# Reading an antibody interface with PemK

This site on the growth inhibitor PemK, from Alphaproteobacteria, poses a problem of mixed chemistry. Small nonpolar side chains and prolines lie among charged residues, so a binder must cover greasy surface without stranding polar groups away from water.

The target sequence: MLYYPRPGEILICRYDEVVIEPEMRKARPALVVGPRLRRRGRLVTIVPLSTTDPEPPKAYHCRIALAEPLPLPFDSPVMWAKCDLVSSVSLDRLDRFKLPRRRGDQGRQWATGRVEPAQLRDVRAAILCGLGLDSLTKWL

The starting antibody Fv: VH: QVQLQQWGAGLLKPSETLSLTCAVYGGSISGYLWSWIRQPPGKGLEWIGEIYEKRYRRYNPSLKSRVTMSVDTSKNQFSLKVSSVTAADTAVYFCARNAKGKNFFAVWGKGTTVTVSS VL: QSVLTQPPSASGTPGQRVSISCSGSSSNIGFNSVWWYQQLPGTAPKLLIFDNDERPSGVPDRFSGSKSGTSASLAISGLRSEDEADYYCAAQDTSGVLTVFGTGTKVTVL

Backbone model:
């Protein structure tokens, strides 16, 4: 990563090393939910996003409608934040989404996703539910 | 200014299939979530489902087994089918567009009254 | 089916303030933003409030929304005869992966 991502940004996260089931097993979109913390180094707090509907959905799942779908293969207009899987990952696991080249490799483009402030607030409420802190959601 | 015009059969017998179409004017059907919502006589609103192009559909679990939605990009239209109708499916049916990046419906069709005879 | 509960009716005289409650649960209002619709007789719903308390362009500032815990409220200040309509709250319901609506409140201007 060329910069430290801010809360509300969506980036591609590589999970495919040191993964034990039922943890996330492959590269997936991830929403940044925490600020940069003093003296924490190169760690970022995220939740993974999925295009698969939870069955059944739980209080720690949050539906996100994207204004612009993420690039292929994550091009669903609706994603689910799995807020029970909140984690801190190395900044080195995160990258922007690679866009198709316009003409060969000339001017390769990169993108990030972004959620609205109200959606980020809803995700944070679902994180609290995943931590058993449901009573604190009223303060968000 | 986006406008929605809708049509379909208004009178059905039990066990028939309800079929409604919504045409989009003044904008593209591509790039938005589209919904159907119904309102039984004298009652509140019930969300039926949503669709995005050919890649995404989601339906109200209580109706999922009977509901199909589709998009025809070439006609700039989307459609609703509800199979095996009963008197409980009598309602005014609305098509609507979701606001981008939001879950609420900012643009609505005028509604189509569907009556299922008893 | 999950539903949000509203009083069936509310009334006031011109110039008064009317409040409409909307009661839900942790699976809907508790964790998700609330929006409100106005439905004039014989017409489609019109968006009145989104994201709990925001107004679309063209909606007068005498309409206001709020949310606390698992409940939301719509307030109409300076009540006018044209405000006579049905009002519905709505939210996403995470337990059912669907949009849920309130039971509706008929506002009468006396």
């Amino acid at each position: 990563m060329l910069y430290y991502p801010r809360p509300g940004e969506i980036l591609i996260c590589r999970y495919d090393e040191v993964v034990i089931e039922p943890e996330m097993r492959k590269a997936r979109p991830a929403l940044v939910v925490g600020p940069r913390l003093r003296r924490r180094g190169r760690l970022v707090t995220i939740v993974p996003l999925s295009t698969t509907d939870p069955e059944p959905p739980k209080a720690y799942h949050c539906r996100i409608a994207l204004a612009e779908p993420l690039p292929l293969p994550f091009d669903s207009p609706v994603m689910w934040a799995k807020c029970d899987l909140v984690s801190s990952v190395s900044l080195d696991r995160l990258d922007r989404f690679k866009l198709p080249r316009r003409r060969g490799d000339q001017g390769r483009q990169w993108a990030t996703g972004r959620v609205e402030p109200a959606q980020l607030r809803d995700v944070r409420a679902a994180i609290l539910c995943g931590l058993g802190l449901d009573s604190l959601t009223k303060w968000l | 200014q986006v406008q929605l015009q809708q049509w379909g059969a208004g009178l059905l017998k039990p066990s028939e299939t309800l079929s409604l179409t919504c045409a989009v004017y003044g904008g593209s059907i591509s790039g938005y979530l589209w919904s159907w919502i119904r309102q039984p006589p004298g009652k509140g609103l019930e969300w039926i489902g949503e669709i995005y192009e050919k890649r995404y559909r989601r339906y109200n679990p209580s109706l999922k087994s009977r509901v199909t939605m589709s998009v025809d990009t070439s006609k700039n239209q989307f459609s609703l089918k509800v199979s095996s109708v009963t008197a409980a499916d009598t309602a005014v049916y609305f098509c609507a567009r979701n606001a981008k990046g939001k879950n609420f419906f900012a643009v609505w069709g005028k509604g189509t009254t569907v009556t299922v005879s008893s | 089916q999950s539903v949000l509960t509203q009083p069936p009716s509310a009334s006031g005289t011109p110039g008064q303030r009317v409040s409409i409650s909307c009661s839900g649960s942790s699976s809907n209002i508790g964790f998700n933003s609330v929006w409100w619709y106005q439905q004039l007789p014989g017409t489609a719903p019109k968006l009145l409030i989104f994201d709990n308390d925001e107004r679309p362009s063209g909606v007068p500032d005498r309409f206001s929304g709020s949310k606390s815990g698992t409940s939301a409220s719509l307030a109409i200040s300076g009540l006018r005869s044209e405000d006579e309509a049905d009002y519905y709250c709505a939210a996403q319901d995470t337990s059912g992966v669907l949009t849920v609506f309130g039971t509706g409140t008929k506002v009468t201007v006396l």

Every effect described here is computed from a predicted structure, so neither structures nor outcomes are measured. Binder residues carry HC or LC for the heavy or light chain, and unprefixed residues belong to the target. Numbering runs sequentially along each chain and follows no antibody scheme. Each candidate is built on the current lead, the best design so far.

## The light chain's third loop

The first candidate carries LC T94E in CDR-L3. The starting design has no reliable pose, so the threonine's contacts are unknown. Relative to the start, the swap makes a poorer predicted binder. This variant cannot be placed either, leaving no contacts to explain the result.

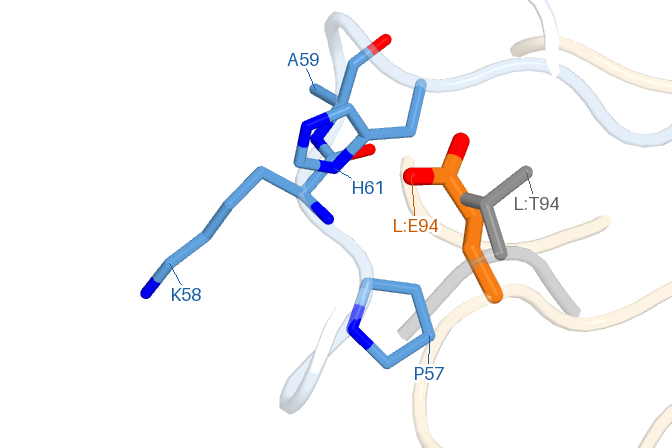
LC T94E near target P57, K58, A59 and H61, with the old side chain gray, the new one orange and target residues blue. In every panel, a dashed line is a polar contact in that particular model; only those that persist from model to model count as bonds in the text.

The next candidate pairs LC T94N with LC V97G, again with no known starting contacts. In this model, the pair appears to leave the Fv better at binding, and it becomes the current lead. LC N94 hydrogen-bonds to the backbone of A59 and H61, while LC G97 grazes P57 and W80. The amide may anchor the loop, though the swaps are not tested separately.

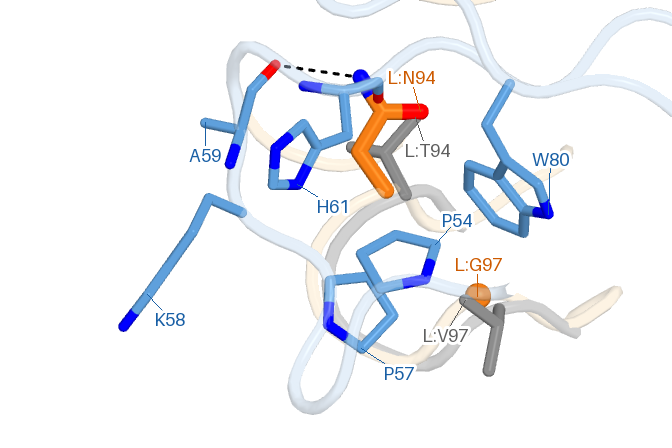
LC T94N and LC V97G near target P57, A59, H61 and W80.

## The heavy chain's loops and their neighbours

HC L33F, HC R55L and HC K102S alter all three heavy loops. HC L33 rests on P77 and V78, and HC K102 brushes A65 and E116. HC R55 lies against D75, forming a salt bridge and a hydrogen bond to its backbone. What the trio does, basically, is sharply reduce predicted binding. No dependable pose remains. Losing the hold on D75 could matter, as could crowding by phenylalanine.

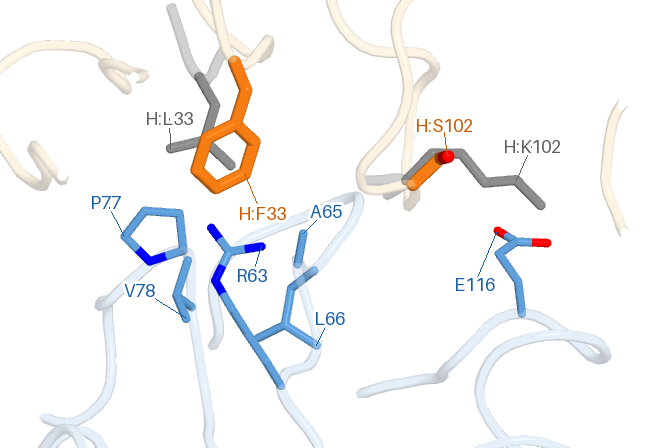
HC L33F and HC K102S near target A65, P77, V78 and E116.

HC Y52D replaces a CDR-H2 ring lying against P69 and P77, while LC S95T changes a serine that skims P57. Following these swaps, the target is expected to be bound far worse than by the current lead. The pose becomes uncertain. A small carboxylate is probably a poor substitute for a ring against prolines, although either swap could contribute.

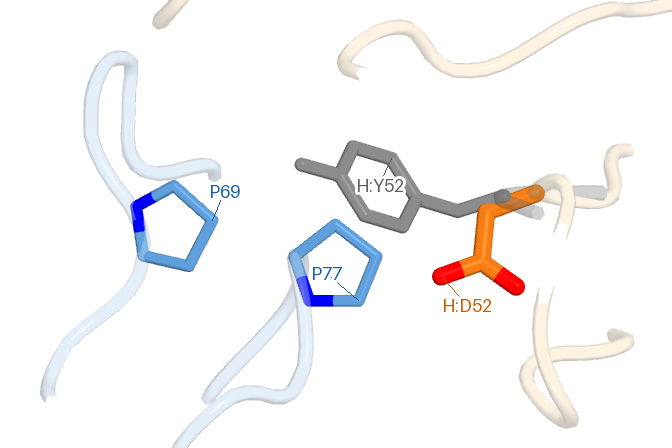
HC Y52D beside target P69 and P77.

HC R55G and HC R58H replace CDR-H2 arginines that form salt bridges with D75 and D53, respectively. Should the binder carry both, its predicted affinity falls steeply. The model cannot settle on a placement. Giving up both charge pairs may be too costly, and glycine may also loosen the loop.

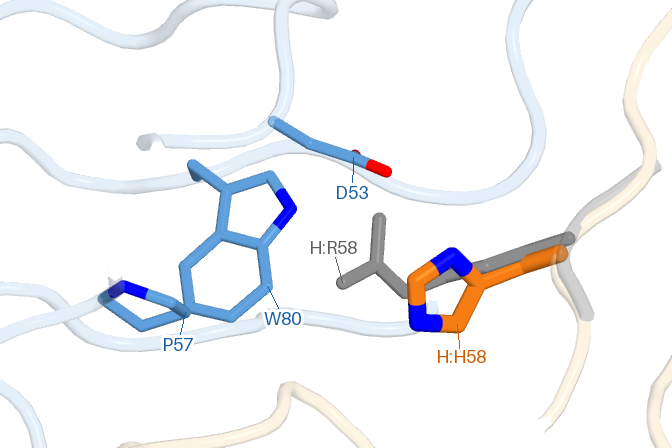
HC R58H near target D53, P57 and W80.

Another candidate combines HC R55Y, at the D75 contact, with LC F31I and LC D51G. LC F31 in CDR-L1 leans on A59 and C129, and LC D51 in CDR-L2 meets A118. The sequence containing these swaps is predicted to bind about as tightly, so the current lead stays. HC Y55 loses the salt bridge but keeps the packing and backbone hydrogen bond at D75, suggesting that the charge is negotiable. LC I31 rests on A125, LC G51 has no steady contact, and the LC G30 backbone gains a hydrogen bond to T137. Gains may be masking losses.

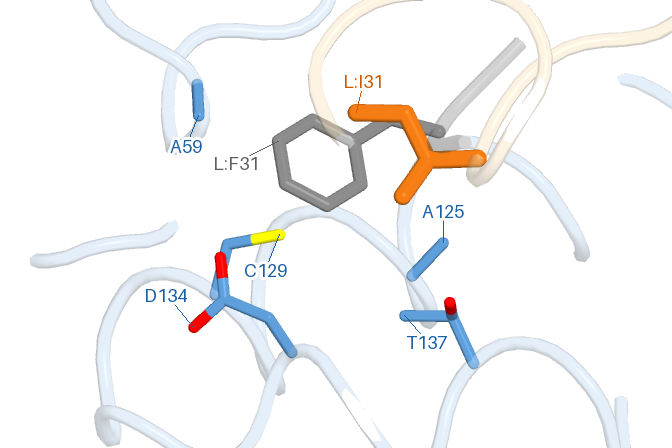
LC F31I near target A59, A125 and C129.

## The light chain around P57 to R63

LC G96L replaces a CDR-L3 glycine that only just reaches P57. Relative to the current lead, it makes a far better predicted binder and is carried forward. The leucine still hardly meets P57. Elsewhere, HC R58 gains packing on D53 and W80, and HC N103 on R63, while hydrogen bonds from HC G101 to Q119 and LC N94 to H61 disappear. Local contacts do not explain the gain. Leucine may restrict the loop and reseat the Fv.

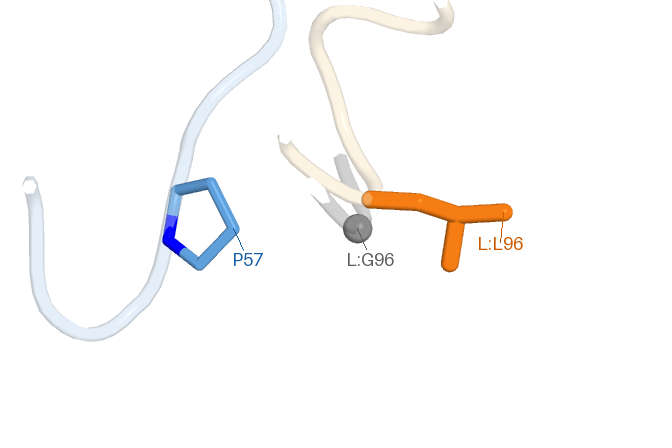
LC G96L beside target P57.

LC N94E changes the asparagine that sits against A59 and H61 and hydrogen-bonds to the A59 backbone. In this model, it appears to leave the Fv much worse at binding. No trustworthy pose survives. Glutamate cannot donate a side-chain hydrogen bond and is costly to bury, which may explain why it loses to both asparagine and threonine here.

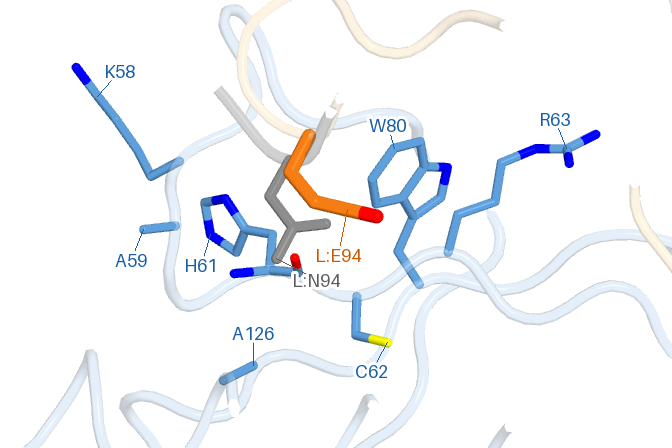
LC N94E near target K58, A59 and H61.

LC N32Y enlarges a CDR-L1 residue in faint contact with C62 and D122. What it does is cut predicted binding severely. The tyrosine presses on both and hydrogen-bonds to the R63 backbone. However, LC F31 trades A59 for D122 and A126, and packing is lost between HC R58 and W80 and between HC N103 and R63. The ring probably wins its contacts by displacing others.

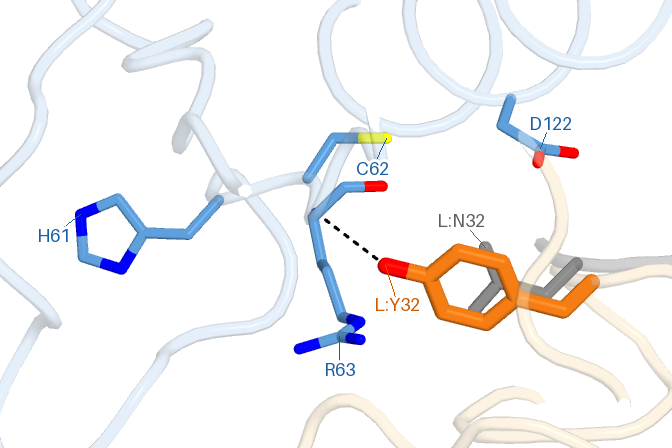
LC N32Y near target C62, R63 and D122.

## Charged contacts and the helical patch

HC K102S now comes alone, shortening the CDR-H3 lysine that brushes A65 and E116. Following this swap, the target is expected to be bound worse than by the current lead. Serine grazes A65 and Q119, and the HC G101 backbone regains its bond to Q119. Lysine's attraction to E116 may be useful even without close contact.

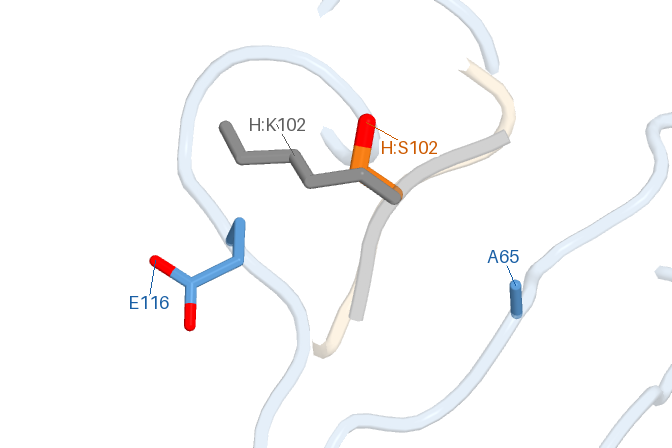
HC K102S near target A65 and E116.

HC E50D shortens the CDR-H2 acid paired with R63. With it, LC F31L replaces a ring that now covers A59, A125, C129, D134 and T137. Should the binder carry both, its computed affinity holds roughly steady, and the current lead stays. HC D50 keeps the salt bridge, LC L31 retains A59, A125 and C129, and HC N103 exchanges packing on R63 for a hydrogen bond to its backbone. Both swaps seem to preserve the chemistry that matters.

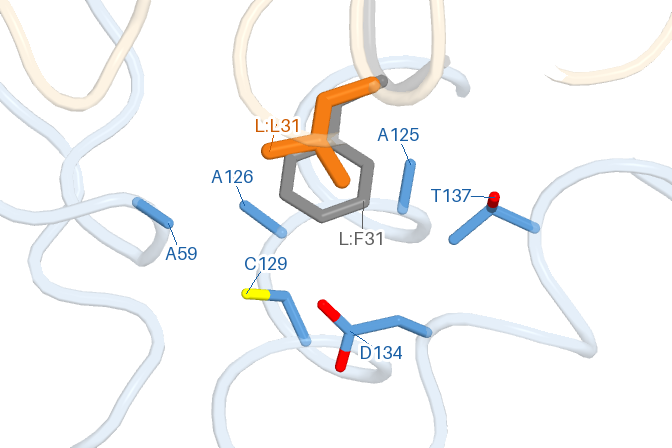
LC F31L near target A59, A125, C129, D134 and T137.

HC R55Y returns at the D75 contact, with LC F31E replacing that same ring. The sequence containing this pair is predicted to bind far more loosely. It has no reliable pose. Since HC Y55 is tolerated in another combination, suspicion falls on placing a charge against nonpolar A59, A125 and C129, though that swap is not isolated.

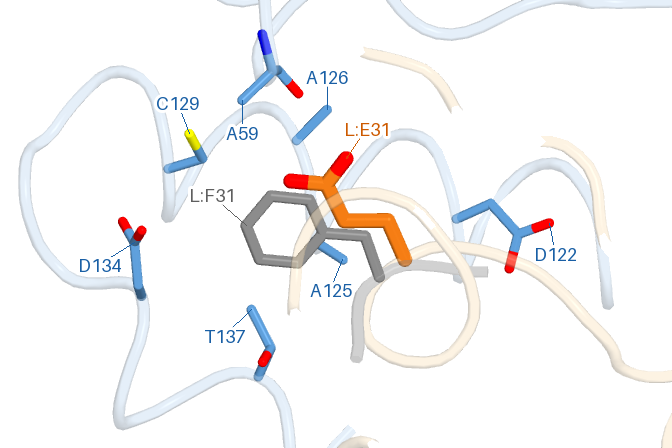
LC F31E, laid onto the earlier design's pose, near target A59, A125, C129 and D134.

## The prolines and the R63 strand

HC Y52T replaces the ring spanning P69 and P77. Relative to the current lead, it makes a much poorer predicted binder. Threonine reaches only P77. HC R55 loses its packing and backbone hydrogen bond at D75, although HC K54 gains a salt bridge there. With both aspartate and threonine variants faring badly, the prolines seem to need a broad side chain.

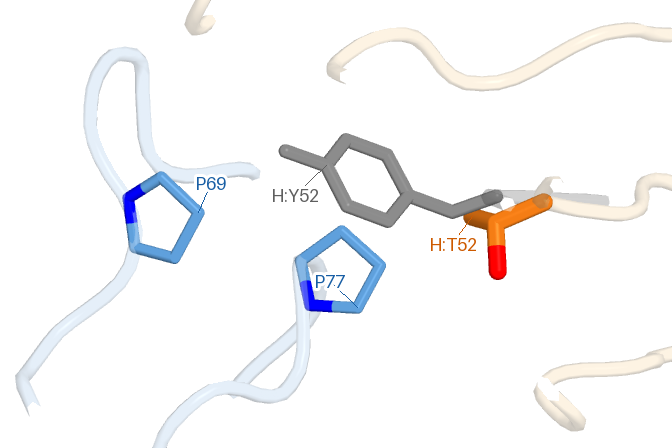
HC Y52T beside target P69 and P77.

HC R58H, HC N103F and LC F31L come together. HC R58 pairs with D53 and leans on W80, but sits near the likewise positive R63. HC N103 in CDR-H3 touches and hydrogen-bonds to R63, and LC F31 covers the patch around C129. In this model, the trio appears to leave the Fv better at binding, and all three are kept.

HC F103 spreads over R63, I64, A65 and V78, HC H58 skims D53 and R63, and LC L31 holds A59, A125 and C129. HC Y56 and LC Q92 gain hydrogen bonds to R63, and LC S95 to the A59 backbone, while HC K64 loses a salt bridge with E55. Broader packing and reduced repulsion may both help, but no single swap can take the credit.

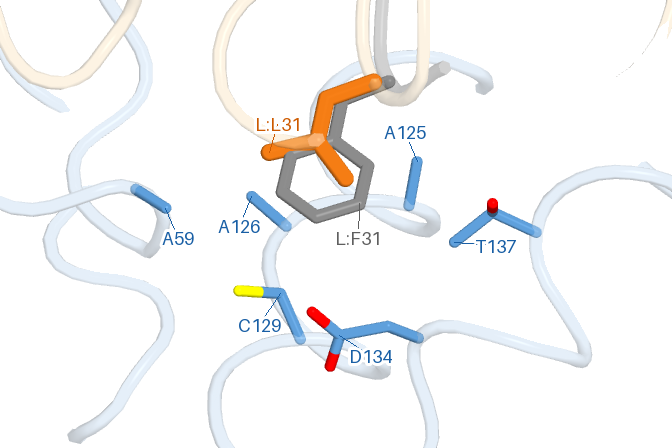
LC F31L near target A59, A125 and C129.

## The whole interface

This last candidate is the best overall, with far better predicted binding than the start. It carries HC R58H, HC N103F, LC F31L, LC T94N, LC G96L and LC V97G.

Its sequence: VH: QVQLQQWGAGLLKPSETLSLTCAVYGGSISGYLWSWIRQPPGKGLEWIGEIYEKRYRHYNPSLKSRVTMSVDTSKNQFSLKVSSVTAADTAVYFCARNAKGKFFFAVWGKGTTVTVSS VL: QSVLTQPPSASGTPGQRVSISCSGSSSNIGLNSVWWYQQLPGTAPKLLIFDNDERPSGVPDRFSGSKSGTSASLAISGLRSEDEADYYCAAQDNSLGLTVFGTGTKVTVL

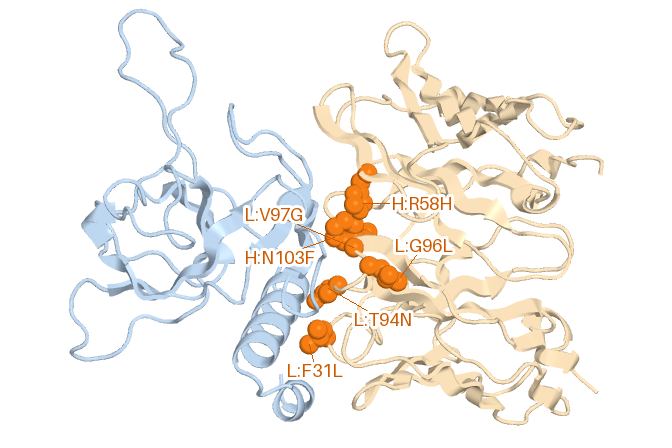
The final complex, with the target pale blue, the binder pale orange and side chains that differ from the start as orange spheres.

The predictions favor surrounding R63 with an acid at HC 50, hydrogen-bonding partners at HC 56 and LC 92, and a nonpolar ring at HC 103. They favor tyrosine at HC 52 across P69 and P77, a hydrophobic residue at LC 31, and lysine at HC 102, which ends up in a salt bridge with E116. HC 55 seems to need a long hydrogen-bond donor that reaches D75. In CDR-L3, they prefer asparagine at LC 94 against the A59 backbone and leucine over glycine at LC 96.

The same predictions discourage glutamate at LC 94 and probably LC 31, small side chains at HC 52, and a bulky ring at LC 32, even though that ring adds contacts of its own.